The chemical problem at this site on the phosphocarrier protein HPr from Actinomycetes was its mixed character. Its helices display leucine, isoleucine, valine and alanine side chains right beside serines and a glutamine, so a binder has to cover hydrocarbon without stranding polar groups away from water.

Target sequence: MPDRSVVIASANGLHARPASLFVQAVAASGLAVELTRGDKTLNASSILGLISLGLQHGDEVTLHAEGDNADAVLDDLAGFLGTDHDA

Starting nanobody (VHH): QVQLVESGGGLVQAGGSLRLACIASGRTSSLYAMAWFRQAPGKEREFVAAIMWRDGTTYYGESVKGRFTISRDNAKNTVYLQMNRLKPEDTAVYFCAAEIHYILPTGAPLPELFWGQGTQVTVSS

Predicted starting complex, target first:
């Protein structure tokens, strides 16, 4: 099960600061993670890419990764996006 | 490891145009993306525009879409921002950003982000 969907919980969306923290978590996973919103897919380790999507509070995104540990990594990353970092 | 130098800022009347440039130097062989952000006093940095270095794909912030154009010159490692129909609300320090990707032994990318010192754009009414 290489996919996880999650709703962005941060009150101001995935702006530069929470995007930076998310990218750090993706990098720490050691996996190539893709993020999809609508018809656009990007490498989740790209901070400029994440910011350019303009992810807002309430947006649904899908994370994709492959590898032996992908399910655990996707759970952690989805947990990050599902937490309000602007509180 | 990467140095970014912005130029082209200044004072301009509302409705006018400016062209910003940013030259990247240093270890640019793994350049992934370049972008412009801006910051007005007391506000968070705001995304303006980005260009993906490999394929030239561009992205724009909603407030500048249709008025600003980002472009690149790969031979000069330079990104440009053409700013048309400027408004007083566009007044800010404009920062160039560059994203470099290192490849880990696992094959996964490790991005690194560099910022310029910024160039002031002031739009008078």
């Amino acid at each position: 099960m290489p996919d996880r969907s999650v709703v962005i919980a941060s009150a101001n969306g995935l702006h530069a600061r929470p995007a930076s923290l998310f990218v750090q978590a993706v990098a720490a996973s050691g996996l190539a993670v893709e993020l999809t919103r609508g018809d656009k897919t990007l490498n989740a380790s790209s901070i400029l890419g994440l910011i350019s999507l303009g992810l807002q509070h309430g947006d649904e995104v899908t994370l994709h990764a492959e590898g032996d540990n992908a399910d655990a990594v996707l759970d952690d990353l989805a947990g990050f996006l599902g937490t309000d970092h602007d509180a | 490891q990467v140095q970014l130098v912005e130029s082209g800022g200044g004072l301009v009347q509302a409705g006018g145009s400016l062209r910003l440039a940013c030259i990247a130097s240093g270890r640019t062989s793994s350049l992934y993306a370049m972008a412009w952000f801006r910051q007005a006093p007391g506000k968070e940095r705001e995304f303006v525009a980005a260009i993906m270095w490999r394929d030239g794909t561009t992205y724009y912030g909603e407030s500048v879409k249709g008025r600003f154009t980002i472009s690149r010159d790969n031979a000069k490692n330079t990104v440009y921002l053409q700013m048309n129909r400027l408004k007083p609300e566009d007044t800010a320090v404009y920062f160039c950003a560059a994203e470099i990707h290192y490849i880990l032994p696992t094959g996964a990318p490790l991005p690194e982000l560099f910022w310029g010192q910024g160039t002031q754009v002031t739009v008078s009414s």

All structures and changes in binding described here came from computation, not from experiment. A script chose the mutations, and each mutant was built from and compared with the working design, the best one up to that point. Residues are numbered sequentially along each chain, not by an antibody scheme.

## Glu99Asp+Thr106Met

In the nanobody's CDR3, Glu99 hydrogen-bonded to HPr's Ser46 and to the backbone of Ile47 and Leu48, while Thr106 bonded to the backbone of HPr's Gly30. The mutant was predicted to leave binding about the same and was not kept. Asp99 retained the bonds to Ser46 and Leu48 but lost the one to Ile47, Met106 found no lasting partner, and the nanobody's Ala97 met Leu48. A shorter carboxylate could apparently do much of the same job.

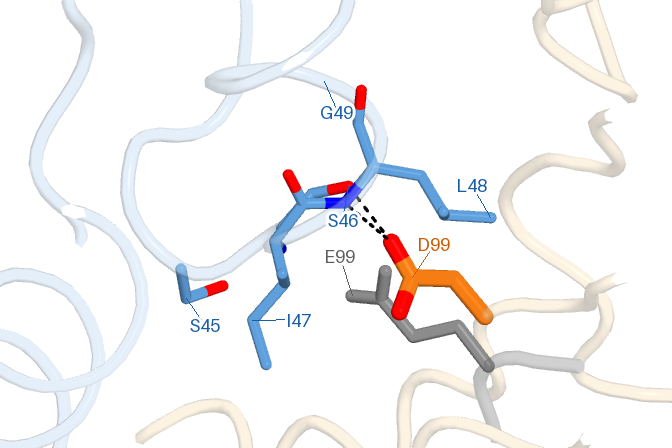
Glu99Asp beside HPr's Ser45 to Gly49, with the old side chain gray, the new one orange and target residues blue. Here and below, any dashes link polar atoms that lie close in one sampled model; the text follows the consensus of the predictions, so the two can differ.

## Glu99Thr+Pro111Leu

Threonine replaced the hydrogen-bonding Glu99, and leucine replaced Pro111, a CDR3 residue resting on HPr's Ser45. Together they were predicted to weaken binding. No reliable model of the complex emerged. Threonine may be too short and lacks the charge, but the two mutations' effects could not be separated.

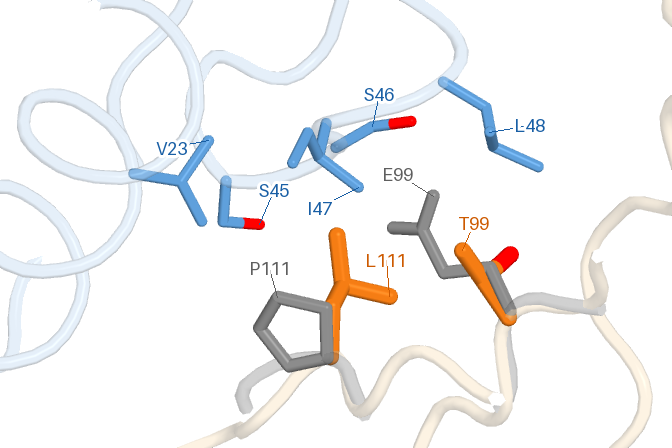
Glu99Thr+Pro111Leu laid onto the earlier pose, with HPr's Val23 and Ser45 to Leu48.

## Glu99His

This mutant changed only Glu99, the partner of HPr's Ser46, Ile47 and Leu48. Histidine was predicted to weaken binding, and the nanobody could not be placed with confidence. Backbone NH groups at the start of a helix suit a carboxylate, which a mostly neutral ring probably imitated poorly.

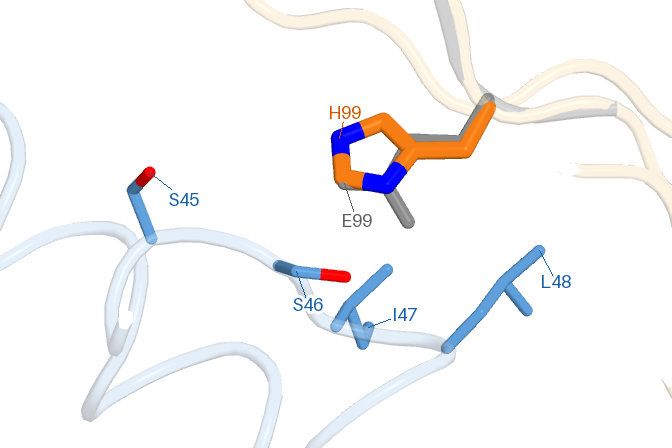
Glu99His laid onto the earlier pose, with HPr's Ser45 to Leu48.

## Glu99Tyr

Tyrosine was next to replace Glu99 against the target's backbone. The mutation was predicted to weaken binding, again leaving the docking uncertain. A bulky, uncharged phenol was presumably unable to reproduce the acid's hydrogen bonds.

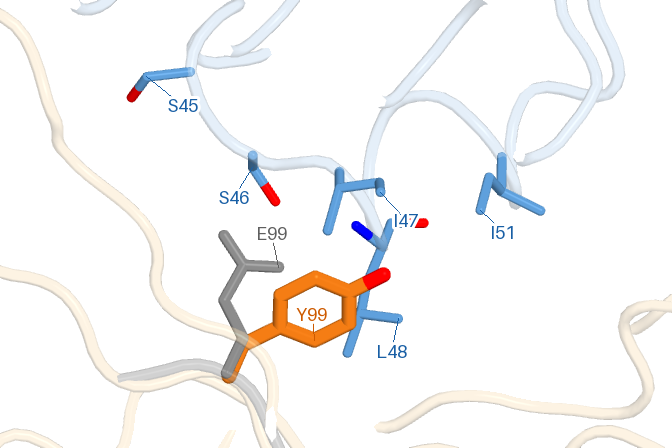
Glu99Tyr laid onto the earlier pose, with HPr's Ser45 to Leu48 and Ile51.

## Ala35Phe

Ala35 in CDR1 offered only a methyl group to HPr's Leu48. Phenylalanine was predicted to strengthen binding greatly, and this mutant became the working design. The ring reached both Leu48 and Ile51, probably burying hydrophobic surface that alanine had left uncovered.

The pose also shifted. The nanobody's Tyr32 and Tyr59 came against Leu48, and its Glu44 met HPr's Asn12. Glu99 gave up its hydrogen bond to Ser46 and its packing against Leu48 but kept both bonds to the target's backbone. Some of the gain may therefore have come from the overall fit.

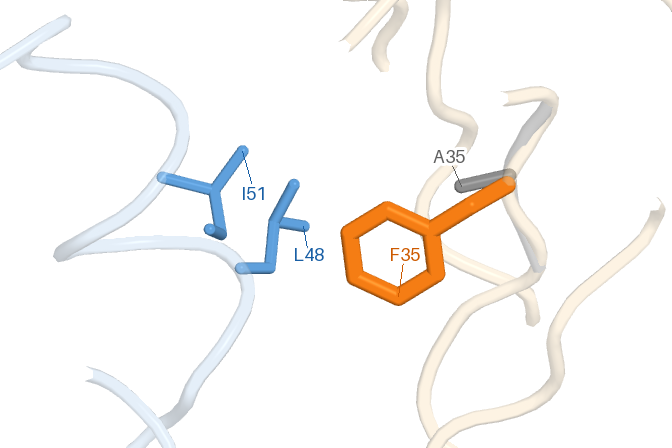
Ala35Phe with HPr's Leu48 and Ile51, the old binder laid onto the new pose.

## Tyr59Met

The ring of Tyr59 in CDR2 lay across HPr's Leu48 and Ser52. Exchanging it for methionine was predicted to weaken binding severely. With no dependable pose the cause stayed uncertain, but tyrosine offers both a flat face and a polar tip, which may suit this leucine and serine better than a flexible thioether does.

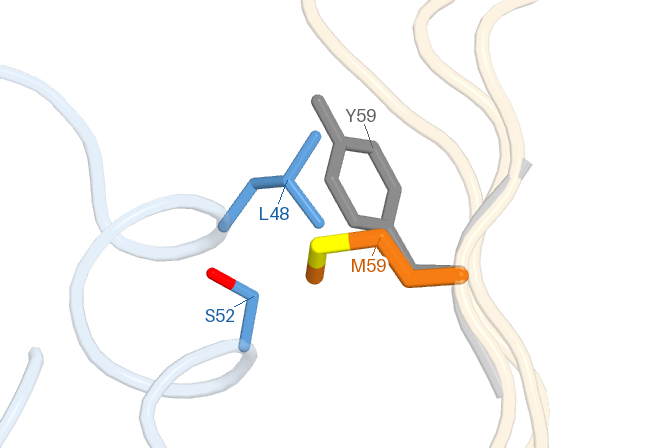
Tyr59Met laid onto the earlier pose, with HPr's Leu48 and Ser52.

## Glu99Leu

In the working design, Glu99 touched HPr's Ser46 and Ile47 and bonded to the backbone of Ile47 and Leu48. Leucine here was predicted to weaken binding sharply, and no convincing complex was found. Although hydrophobic target residues lie close by, a leucine side chain cannot accept hydrogen bonds and would likely leave that backbone unsatisfied.

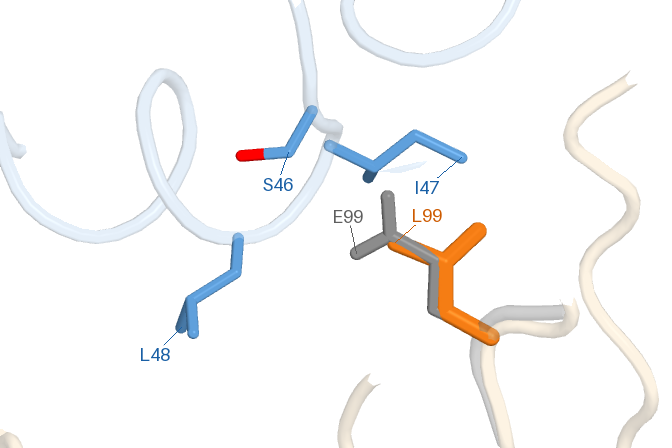
Glu99Leu laid onto the earlier pose, with HPr's Ser46, Ile47 and Leu48.

## Glu99Gln+Glu112Met

Two CDR3 acids were replaced: Glu99, which held the target's backbone, and Glu112, which only grazed HPr's Gln24 and Ile47. The pair was predicted to weaken binding greatly and gave no trustworthy pose. Glutamine has nearly the shape of glutamate, so the result hinted that charge mattered at position 99, although Glu112Met may have contributed.

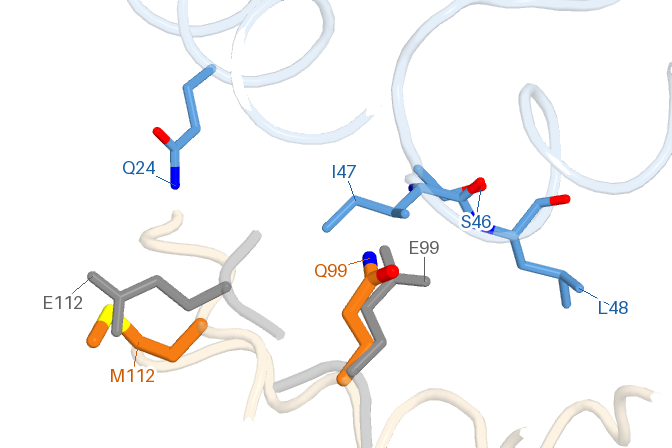
Glu99Gln+Glu112Met laid onto the earlier pose, with HPr's Gln24 and Ser46 to Leu48.

## Tyr32His+Phe35Tyr

In CDR1, Tyr32 leaned on HPr's Ser46 and Leu48, and Phe35 covered Leu48 and Ile51. Changing both rings was predicted to weaken binding by a wide margin. His32 made no stable contact, and Tyr35 kept only Leu48. The nanobody's Ala33 also lost Leu48, while Glu99 lost Ser46 and its bond to the Ile47 backbone. A hydroxyl pushed into a hydrophobic patch, a smaller ring at position 32, or both could have been responsible.

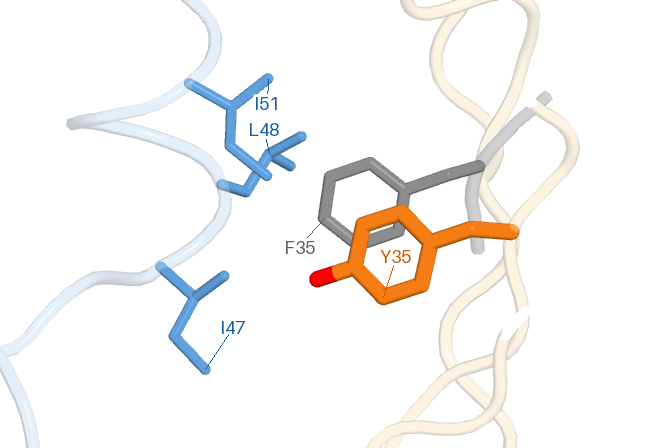
Phe35Tyr with HPr's Ile47, Leu48 and Ile51.

## Pro109Leu+Pro111Ile

Of these CDR3 prolines, Pro109 just brushed HPr's Ala27, while Pro111 sat on Val23 and Ile47 and hydrogen-bonded through its backbone to Gln24. The mutant was predicted to weaken binding. Leu109 settled on Ala27, Ile111 added Ser45, and Phe35 reached Ile47, but the Gln24 bond disappeared, as did the contact between the nanobody's His101 and HPr's Ser46. Those losses, or a more flexible loop without the prolines, may have outweighed the added packing.

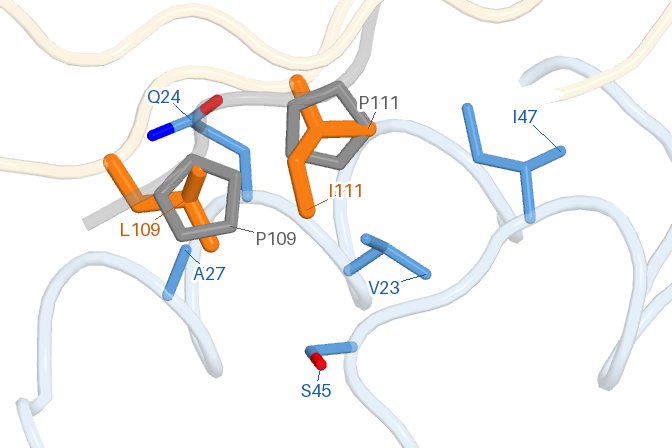
Pro109Leu+Pro111Ile with HPr's Val23, Gln24, Ala27, Ser45 and Ile47.

## Tyr32His+Leu113Tyr

Histidine again replaced Tyr32 beside HPr's Ser46 and Leu48, and tyrosine replaced Leu113, a CDR3 residue touching HPr's Ile47. This combination was predicted to weaken binding severely. Its placement was too uncertain to reveal contacts, and this mutant alone could not tell which mutation was responsible.

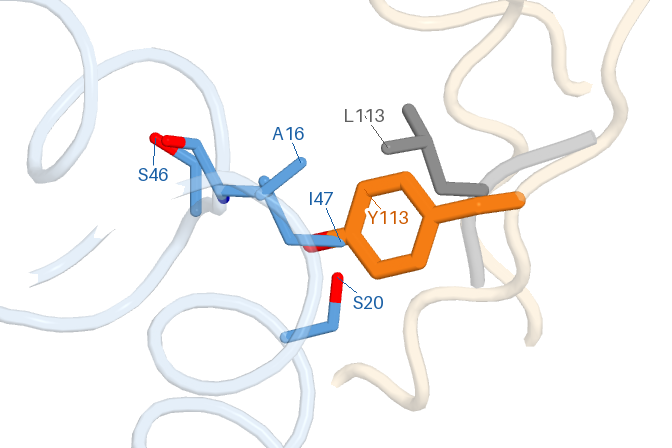
Leu113Tyr in the double mutant laid onto the earlier pose, with HPr's Ala16, Ser20, Ser46 and Ile47.

## Leu113Tyr

Leu113, the neighbor of HPr's Ile47, was then mutated by itself. Predicted binding hardly moved, and leucine was retained. In a different pose, Tyr113 contacted Ile47 and Leu48 and hydrogen-bonded to the Ile47 backbone. This tolerance pointed to Tyr32His, alone or in combination, as the likely cause of the preceding loss.

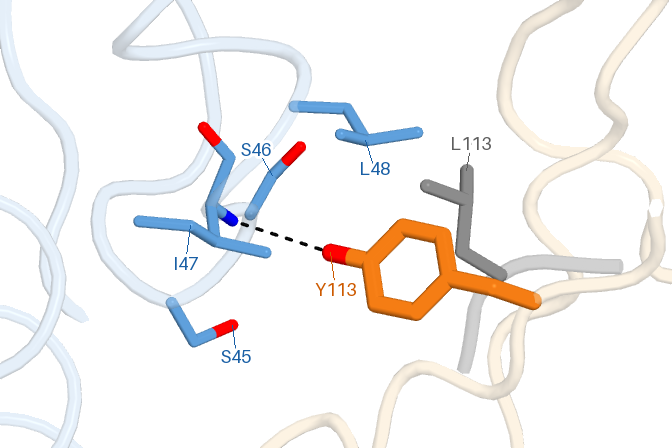
Leu113Tyr with HPr's Ser45 to Leu48, the old binder laid onto the new pose.

## Met52Glu+Thr106Gly

The nanobody's Met52 in CDR2 rested against HPr's Leu48, whereas Thr106 by now had no consistent target contact. The two mutations were predicted to strengthen binding, and both entered the working design. Glu52 still touched Leu48 and Gly106 gained no partner, so the contacts neither explained the gain nor showed which mutation supplied it.

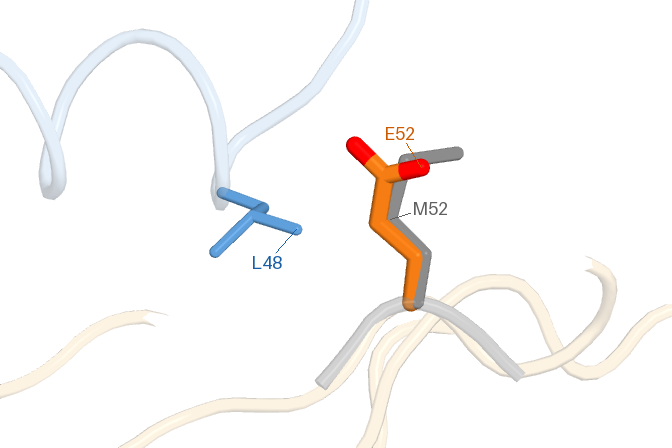
Met52Glu with HPr's Leu48.

## Leu110Phe

Leu110 in CDR3 lay against HPr's Gln24. Phenylalanine in its place was predicted to strengthen binding and was carried forward. The ring kept Gln24 and extended to Ala27, one helical turn along, probably covering more of the helix face where the small alanine left room.

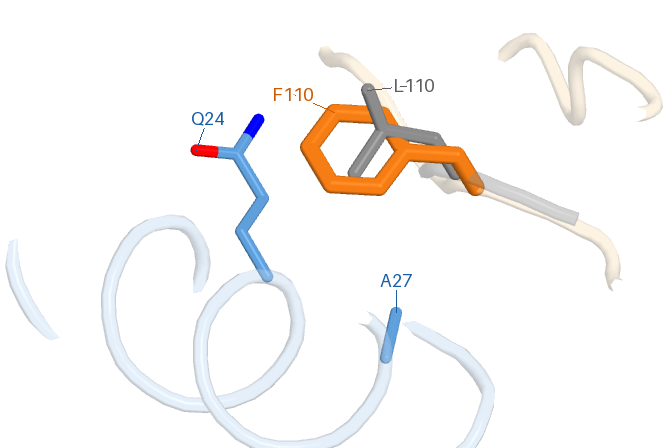
Leu110Phe with HPr's Gln24 and Ala27.

## Glu52Leu

The nanobody's Glu52, in contact with HPr's Leu48, was exchanged for leucine. Binding was predicted to stay about level, so glutamate remained. Leu52 made the same contact, suggesting that the charge was dispensable and that a more hydrophobic side chain brought no advantage.

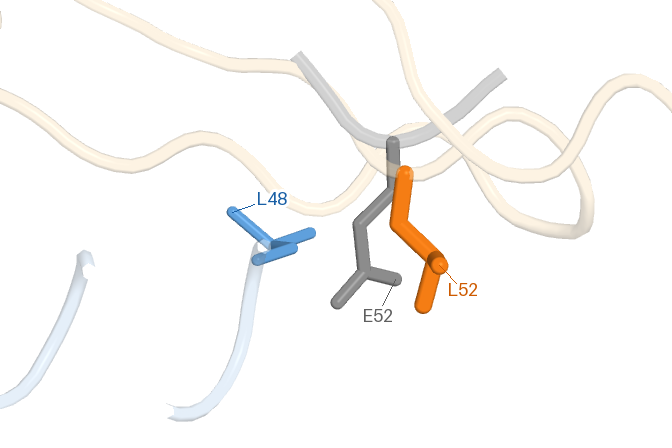
Glu52Leu with HPr's Leu48.

## Gly106Ser

Gly106 in CDR3 had no regular partner on the target. Serine was predicted to make little difference to binding and was not adopted. It formed no lasting contact either, and the loop apparently did not depend on glycine's special flexibility.

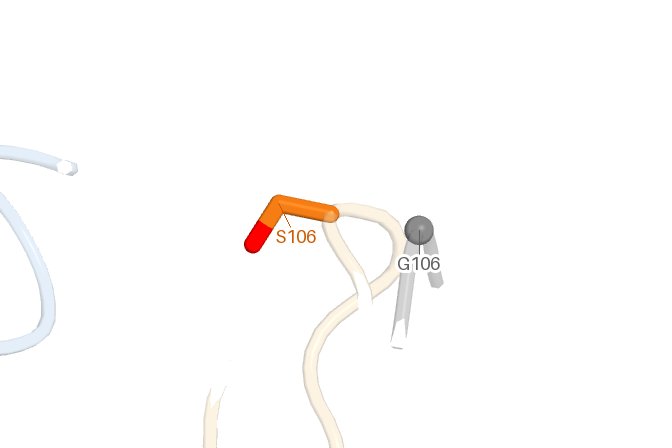
Gly106Ser, with no target residue close enough to be drawn.

## Phe110Gly

This mutation removed the CDR3 ring that spanned HPr's Gln24 and Ala27. It was predicted to weaken binding. Gly110 scarcely reached either residue. The order of phenylalanine, then leucine, then glycine in surface offered fitted the idea that covering this helix was useful.

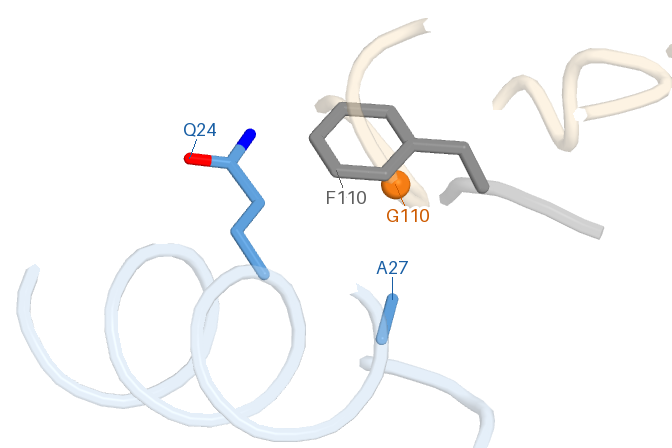
Phe110Gly with HPr's Gln24 and Ala27.

## Tyr59Arg

Arginine took the place of Tyr59 over HPr's Leu48 and Ser52. Predicted binding was essentially unchanged, and the working design kept tyrosine. Arg59 lay along Leu48 and hydrogen-bonded to Ser52. Like tyrosine, and unlike methionine, it joins a nonpolar stretch to a strongly polar end, which may explain why it was tolerated.

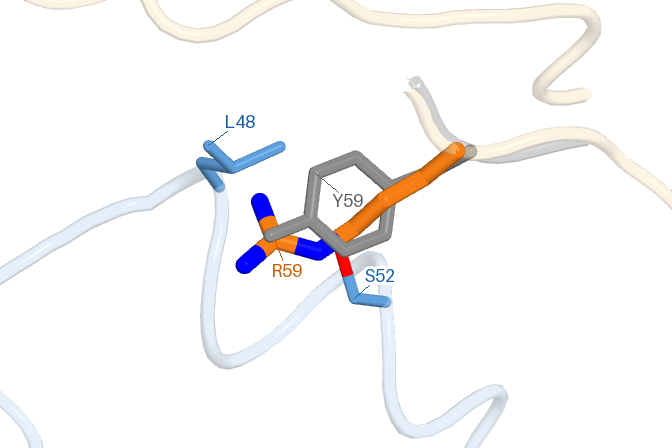
Tyr59Arg with HPr's Leu48 and Ser52.

## The resulting design

The best design carried Ala35Phe+Met52Glu+Thr106Gly+Leu110Phe. It was predicted to bind far more strongly than the starting nanobody, with moderate confidence in the modelled interface.

Final sequence: QVQLVESGGGLVQAGGSLRLACIASGRTSSLYAMFWFRQAPGKEREFVAAIEWRDGTTYYGESVKGRFTISRDNAKNTVYLQMNRLKPEDTAVYFCAAEIHYILPGGAPFPELFWGQGTQVTVSS

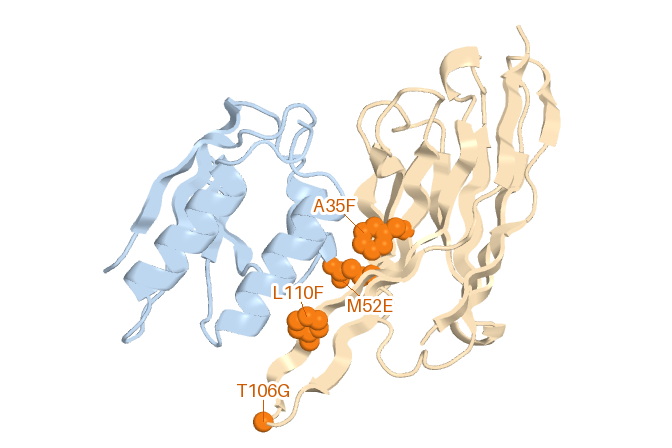
The whole final complex, with HPr pale blue, the nanobody pale orange and the side chains that differ from the start as orange spheres.

## What HPr wanted from a binder

The predictions favored aromatic cover over HPr's Leu48 and Ile51. In the final model, the nanobody's Tyr32, Ala33, Phe35, Glu52 and Tyr59 surrounded Leu48, while its framework residues Phe37 and Phe47 covered Ile51. Phenylalanine at position 35 gave the largest gain, and another at 110 extended the interface over HPr's Gln24 and Ala27.

They also favored a carboxylate at binder position 99, facing the backbone of HPr's Ile47 and Leu48; aspartate was the only tolerated substitute among those tried. Position 59 suited a large side chain with a polar end, either tyrosine or arginine, while positions 52, 106 and 113 allowed some variation.

The changes to avoid, on these predictions, were removing the acid at 99, placing methionine at 59 and stripping the side chain from 110. Histidine at 32, tyrosine at 35 and replacing the prolines at 109 and 111 also looked unfavorable, though that evidence came only from double mutants.